The starting design was a 126-residue nanobody (VHH) against a DUF3791 domain-containing protein from Bacteroidales. Structures and binding outcomes were all computed, and nothing was measured. Numbering runs sequentially along each chain.

Target: MSVQRKPDMQHLPPDIDRILLGGRIGIIANAIAGKLDIDSVRALELFYESETCKHLHDKTTGLYLFGDLYIAEEFLQELQKRQ

Starting design: QVQLQESGGGLVMTGGSLRLSCAVSGRASSVKSMAWFRQAPGKEREFVSGMLLIVNITYSADSVKDRFTISRDKTKNTVYLQMNSLKPEDTAVYYCAASNDLSFKYVRSPSLIDYWGQGTQVTVSS

Computed backbone of the complex, before any changes:
């Protein structure tokens, strides 16, 4: 029997969800840093202040269901709209 | 479509200061990043200092980072290079450069620049 086991995601502690999101934000910030050609700490600071980051943390938006590179591109488009 | 006009160059004594200006005209709102380059006789055009305009992030070459500061007056569509503690080795033609893209990738290399100014001469005498 070759059934693939999957973890029971509904039994993960809430702090694991926060840790996993923190790891995603690191990946997102690195993608932003590469696009802007700036250091990752500056990219992280920009991302934390953004509306995209707020929407990522707001589960009602559904943004957290998208890939990290998609979210990085959403942030870059937010910047392009600023004056 | 975008024009860049430098001003503020001239002759200055070693240790002196000078402020270069770059006025942006035409479709100025399309410009997302800017930089200053310089070219001394017999040398390649080199990056001096750059700015990502919307986020006000700046970067300067190591050789000038303690002495030169790039800044912006958004109301005048003008970018400045404040040059302090000038040395004879700073003698060069200084060029304003601009890109429509929001990345230092497009303002670090002369080959990726979208718009160039005419250049302004800076001469530092001993």
């Amino acid at each position: 029997m070759s059934v693939q086991r999957k973890p029971d995601m509904q039994h993960l502690p809430p702090d694991i969800d926060r840790i996993l999101l923190g790891g995603r934000i690191g990946i997102i910030a690195n993608a932003i840093a590469g696009k802007l050609d700036i250091d990752s700490v500056r990219a992280l600071e920009l991302f934390y202040e953004s509306e995209t980051c707020k929407h990522l943390h707001d589960k009602t938006t559904g943004l957290y269901l998208f890939g990290d590179l998609y979210i990085a591109e959403e942030f870059l488009q937010e910047l392009q709209k600023r004056q | 479509q975008v024009q860049l006009q430098e001003s503020g160059g001239g002759l200055v004594m070693t240790g002196g200061s000078l402020r270069l200006s770059c006025a942006v005209s035409g479709r100025a709102s399309s410009v997302k990043s800017m930089a200053w380059f310089r070219q001394a006789p017999g040398k390649e055009r080199e990056f001096v200092s750059g700015m990502l305009l919307i986020v006000n992030i700046t970067y300067s070459a190591d050789s000038v980072k303690d002495r030169f500061t790039i800044s912006r007056d958004k109301t005048k569509n003008t970018v400045y290079l404040q040059m302090n503690s000038l040395k004879p080795e700073d003698t060069a033609v200084y060029y304003c450069a601009a890109s429509n893209d929001l990345s230092f990738k497009y303002v670090r290399s002369p080959s990726l620049i979208d718009y160039w100014g005419q250049g302004t001469q800076v001469t530092v005498s001993s």

The binder's CDR2 (I54, V55, I57) lay against target I38, R42, L46, L79, R82 and Q83. In CDR3, L102 touched target L36 and L79, while S103, F104, K105 and R108 met target K35 to I38, where a helix runs into a loop.

## Design 1: L52I, I54V, K105L

Binder L52 grazed target L36 and I38, I54 rested on R82 and Q83, and K105 lay against D37. With all three edited, the design was a poorer predicted binder. It had no reliable pose, though removing a positive charge beside the acidic D37 may have contributed.

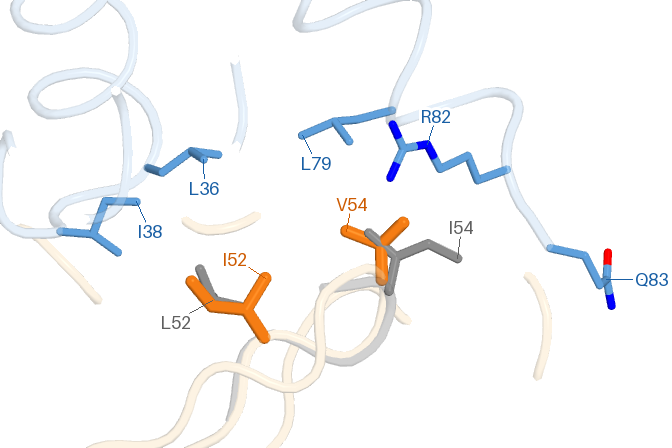
I54V and L52I overlaid on the earlier pose near target L36, I38, L79, R82 and Q83, with old side chains gray, new ones orange and target residues blue. The close-ups each come from a single predicted structure, whose polar contacts are dashed; the text counts only contacts that most of the models share.

## Design 2: L102W, S103I, F104N

Binder L102 touched target L36 and L79, S103 hydrogen-bonded to the K35 and L36 backbone, and F104 covered D37 and I38. The replacements came out far behind in the prediction. Placement was uncertain, and added bulk, the lost hydroxyl or the lost ring could each have been responsible.

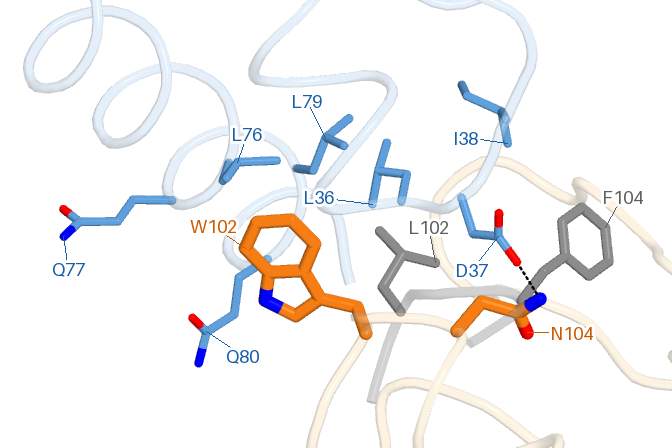
L102W and F104N by target L36, D37, I38 and L79.

## Design 3: I54A, I57D, P110A

Binder I54 touched target R82 and Q83, I57 met I38, R42 and L46, and P110 had no lasting contact. This set was computed to be favorable and became the working design. A54 sat against target L79, D57 formed a salt bridge with R42, and A110 stayed clear. Charge pairing may have helped, but no edit was isolated.

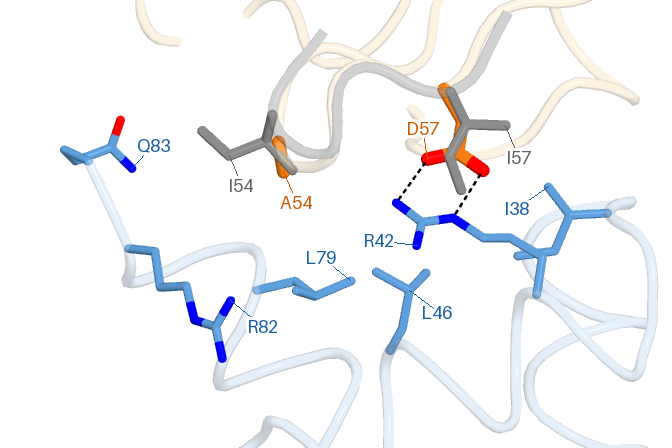
I57D and I54A among target I38, R42, L46, L79, R82 and Q83.

## Design 4: L52P

Binder L52 only brushed target L36 and I38. With proline there, the design was expected to be a much weaker binder, and no dependable pose emerged. Proline restricts the backbone and lacks an amide hydrogen, so it probably disturbed the shape of CDR2.

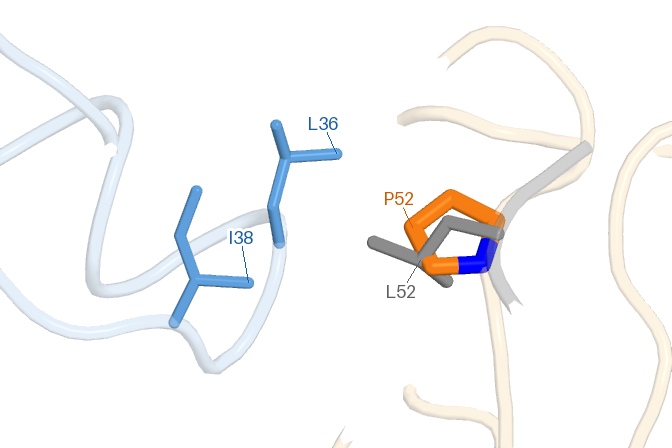
L52P beside target L36 and I38.

## Design 5: A54F

Binder A54 rested on target L79. Phenylalanine came out behind in the prediction, although it reached Q80 and Q83 as well as L79. The ring may have been too bulky for this largely polar helix end.

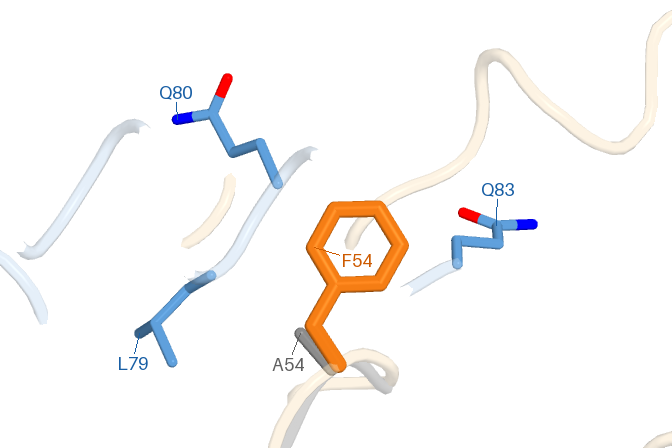
A54F against target L79, Q80 and Q83.

## Design 6: V55Y, S103L, K105R

Binder V55 sat against target L46 and L79. S103 and K105 hydrogen-bonded to the target backbone at K35 and G34, respectively. Editing all three was computed to be strongly unfavorable and left the pose unresolved. Tyrosine may have crowded the two target leucines, and L103 had no hydroxyl to offer.

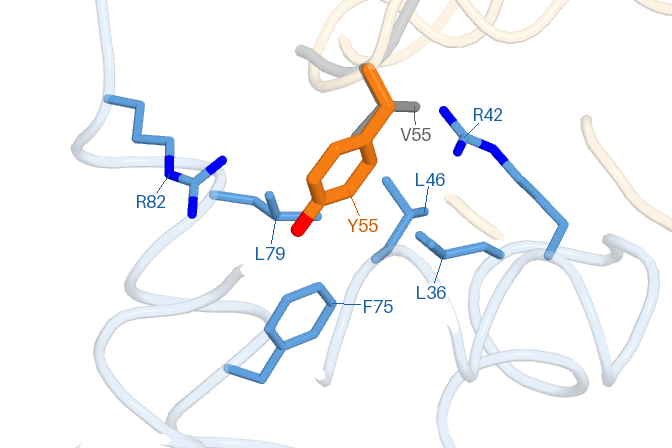
V55Y overlaid on the earlier pose near target L36, R42, L46 and L79.

## Design 7: K32Q, D57R, L102R

Binder K32, in CDR1, skimmed target Q80, D57 paired with R42, and L102 touched L36 and L79. The result was a far poorer predicted binder, with no trustworthy placement. Plausibly, R57 repelled target R42 and R102 brought charge into a hydrophobic patch.

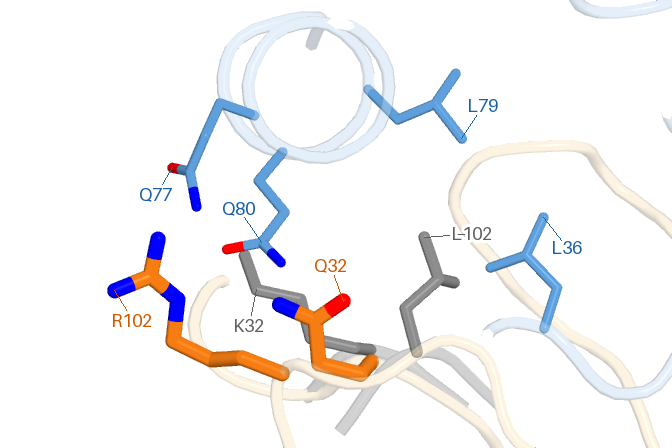
L102R and K32Q overlaid on the earlier pose near target L36, L79 and Q80.

## Design 8: F104L, R108K

Binder F104 covered target D37 and I38 and made a backbone hydrogen bond with L36, while R108 formed a salt bridge with D37. The pair was computed to be unfavorable. Both polar interactions survived, and binder L52 settled against target L36, but L104 no longer covered D37. Losing the broad ring may have cost more than the conservative R108K.

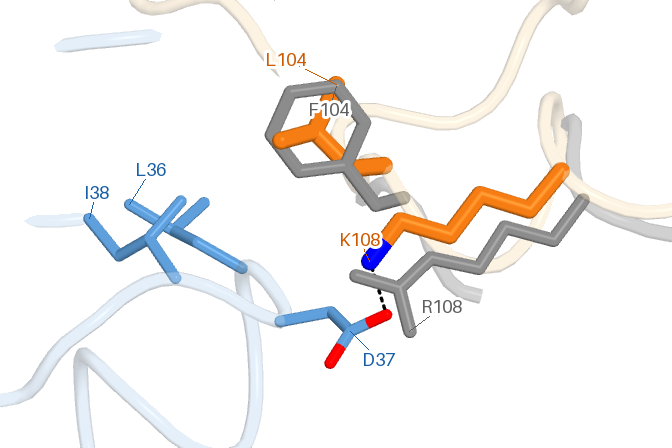
F104L and R108K along target L36, D37 and I38.

## Design 9: D57V

Binder D57 held the salt bridge with target R42. Valine came out about level in the prediction, and aspartate was kept. V57 still lay against R42, and binder R108 gained a hydrogen bond to the target D37 backbone. The salt bridge therefore seemed dispensable in this background.

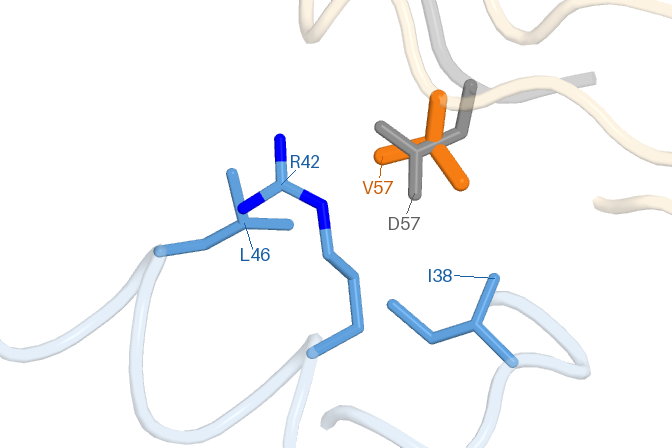
D57V near target I38, R42 and L46.

## Design 10: L52R, V55A, F104A

Binder L52 lay at the edge of target L36 and I38, V55 touched L46 and L79, and F104 covered D37 and I38. A much weaker binder was expected after these edits. No pose was convincing, perhaps because two hydrophobic side chains shrank while a charge arrived beside nonpolar target residues.

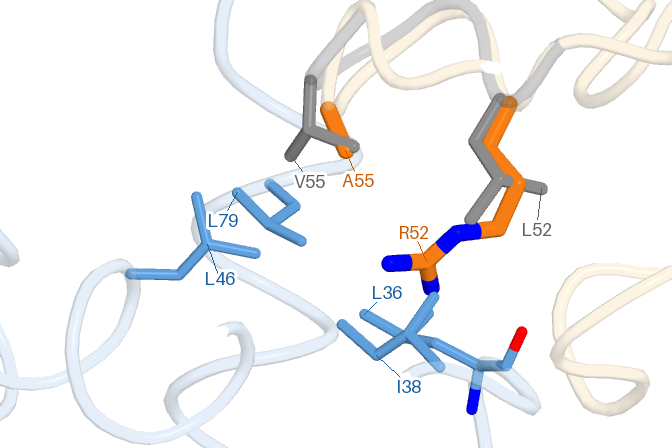
V55A and L52R overlaid on the earlier pose near target L36, I38, L46 and L79.

## Design 11: K32R, D57S, R108L

Binder K32 lightly touched target Q80, while D57 and R108 paired with R42 and D37. This design fell far behind in the prediction and could not be placed reliably. Removing both salt bridges at once was a plausible cause.

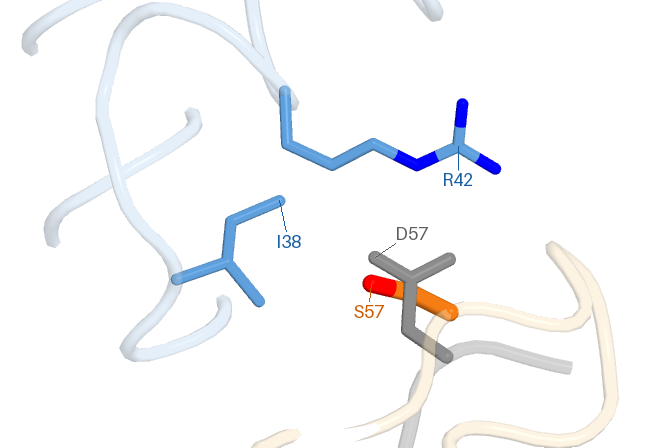
D57S near target I38 and R42.

## Design 12: V55L, F104K, R108K

Binder V55 met target L46 and L79, F104 lay over D37 and I38, and R108 paired with D37. The combination was computed to be very unfavorable, and its pose was unclear. Lysine probably made a poor cover for target I38, though the differently shaped L55 could also have mattered.

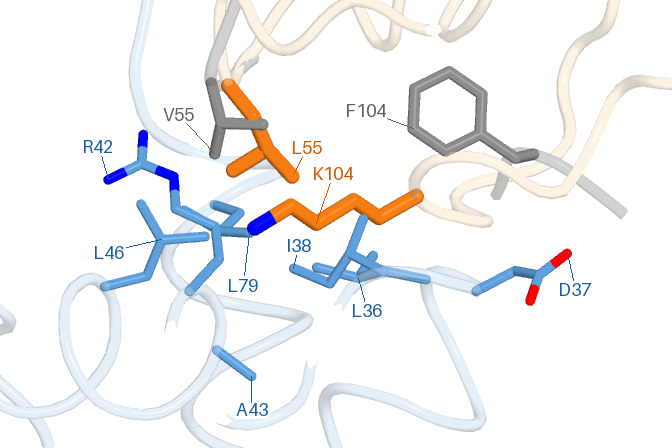
V55L and F104K overlaid on the earlier pose near target L36, D37, I38, L46 and L79.

## Design 13: A54T, D57V, R108K

Binder A54 touched target L79, and D57 and R108 made the two salt bridges. Predicted binding was essentially unchanged, so the working design stood. T54 contacted target R82, V57 lay against R42 and L46, and K108 still paired with D37. Lysine could apparently stand in for arginine here.

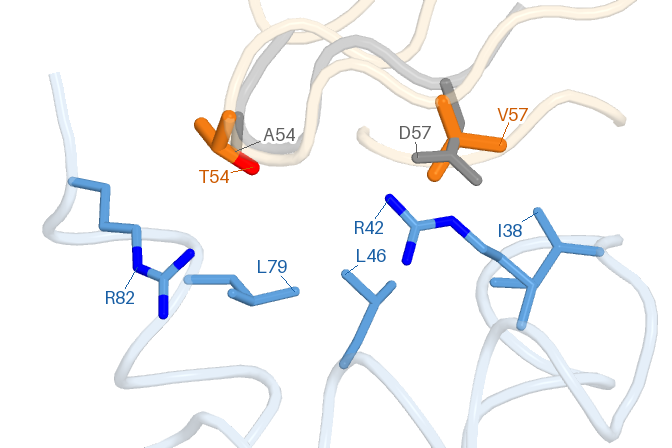
D57V and A54T among target I38, R42, L46, L79 and R82.

## Design 14: L52M, D57Y, R108Y

Binder L52 grazed target L36 and I38, while D57 and R108 faced R42 and D37. The edited design was a poorer predicted binder, without a settled pose. As in design 11, neither salt bridge could form, and the tyrosines added bulk too.

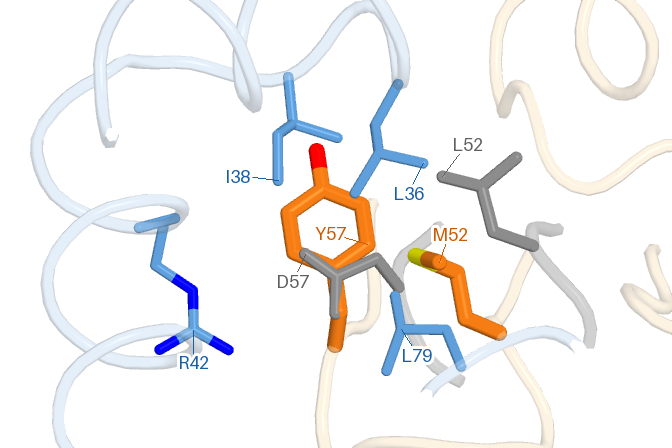
D57Y and L52M near target L36, I38, R42 and L79.

## Design 15: K32M

Binder K32 made only glancing contact with target Q80. Methionine came out ahead in the prediction and entered the working design. M32 rested on target Q80 and Q83. Binder L53 now touched Q83, V31 made a backbone hydrogen bond to it, and K74 bonded to the R82 backbone. An uncharged side chain probably let the binder settle closer to this helix end.

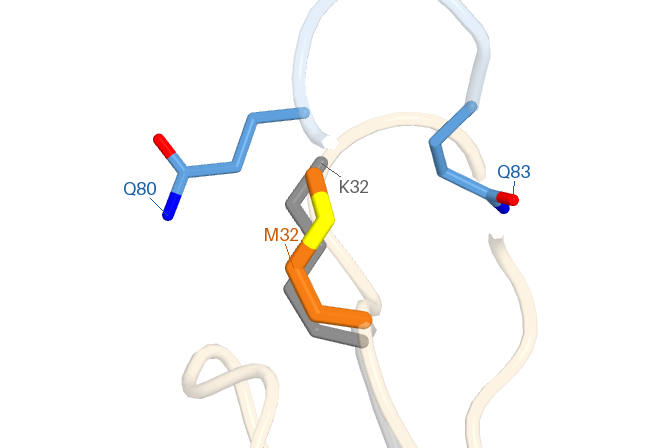
K32M against target Q80 and Q83.

## Design 16: V55I, D57V

Binder V55 lay against target L46 and L79, and D57 paired with R42. Together, the edits gave a far poorer predicted binder. I55 kept both contacts and binder R108 gained a hydrogen bond to the target D37 backbone, but V57 merely brushed I38, R42 and L46. Since D57V had been neutral earlier, its effect may have depended on I55 or M32.

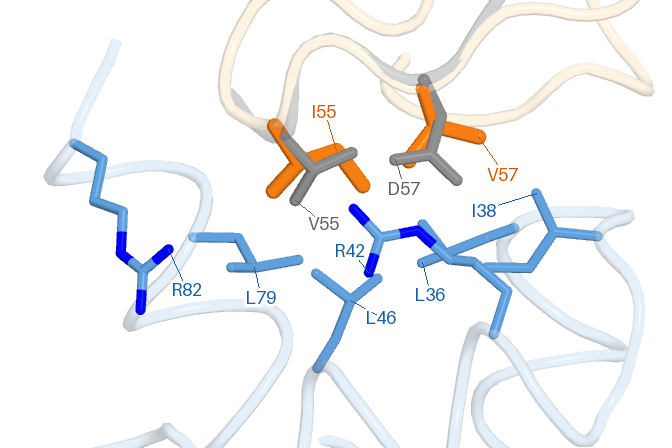
V55I and D57V among target I38, R42, L46 and L79.

## Design 17: V55I, V107L

Binder V55 touched target L46 and L79, while V107 made no steady contact. This pair was expected to give a stronger binder and was carried forward. I55 met the same leucines, perhaps filling the space better, and L107 stayed off the target. Neither was tested alone, but the contrast with design 16 suggested that I55 was acceptable alongside D57.

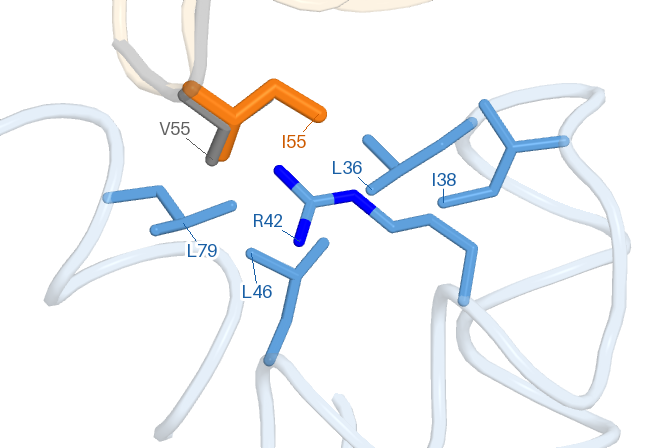
V55I near target L36, I38, R42, L46 and L79.

## Design 18: S29D, N100L, D101Q

Binder S29 just reached target Q83, and N100 and D101 had no persistent contacts. The edits were computed to be favorable and were kept. D29 still only grazed Q83, and L100 and Q101 remained away from the target, so the contacts did not explain the gain.

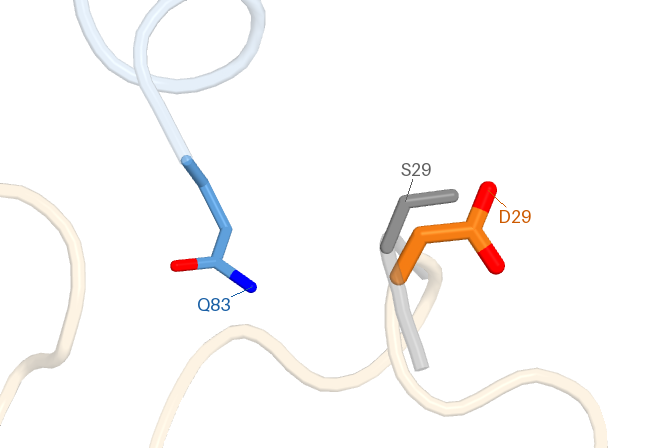
S29D beside target Q83.

## The final design

Design 18 was the best overall and a far better predicted binder than the start. It carried S29D, K32M, I54A, V55I, I57D, N100L, D101Q, V107L and P110A.

Final design: QVQLQESGGGLVMTGGSLRLSCAVSGRADSVMSMAWFRQAPGKEREFVSGMLLAINDTYSADSVKDRFTISRDKTKNTVYLQMNSLKPEDTAVYYCAASLQLSFKYLRSASLIDYWGQGTQVTVSS

Its interface was modelled with confidence and included a hydrogen bond from binder framework residue R72 to target Q83.

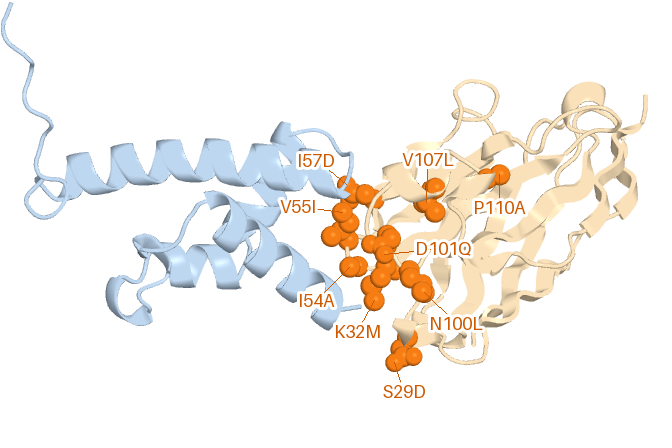
The final complex, with the target pale blue, the binder pale orange and side chains that differ from the start as orange spheres.

## What the target wanted

The predictions favored hydrophobic cover for target L36, I38, L46 and L79, supplied by medium aliphatic side chains at binder 55 and 102 and phenylalanine at 104. Binder S103, the F104 backbone and K105 hydrogen-bonded to the exposed backbone of target G34 to L36. Around that core, the favored designs had a positive residue at binder 108 for target D37 and aspartate at 57 for R42, although valine sufficed at 57 in some backgrounds. Near target L79 to Q83, the predictions preferred a small residue at binder 54 and methionine over lysine at 32.

Proline at binder 52 and phenylalanine at 54 were each disfavored alone. Evidence from combined edits, which was less certain, argued against putting charge in the hydrophobic core, shrinking F104, replacing S103 with a nonpolar residue or removing both salt bridges together.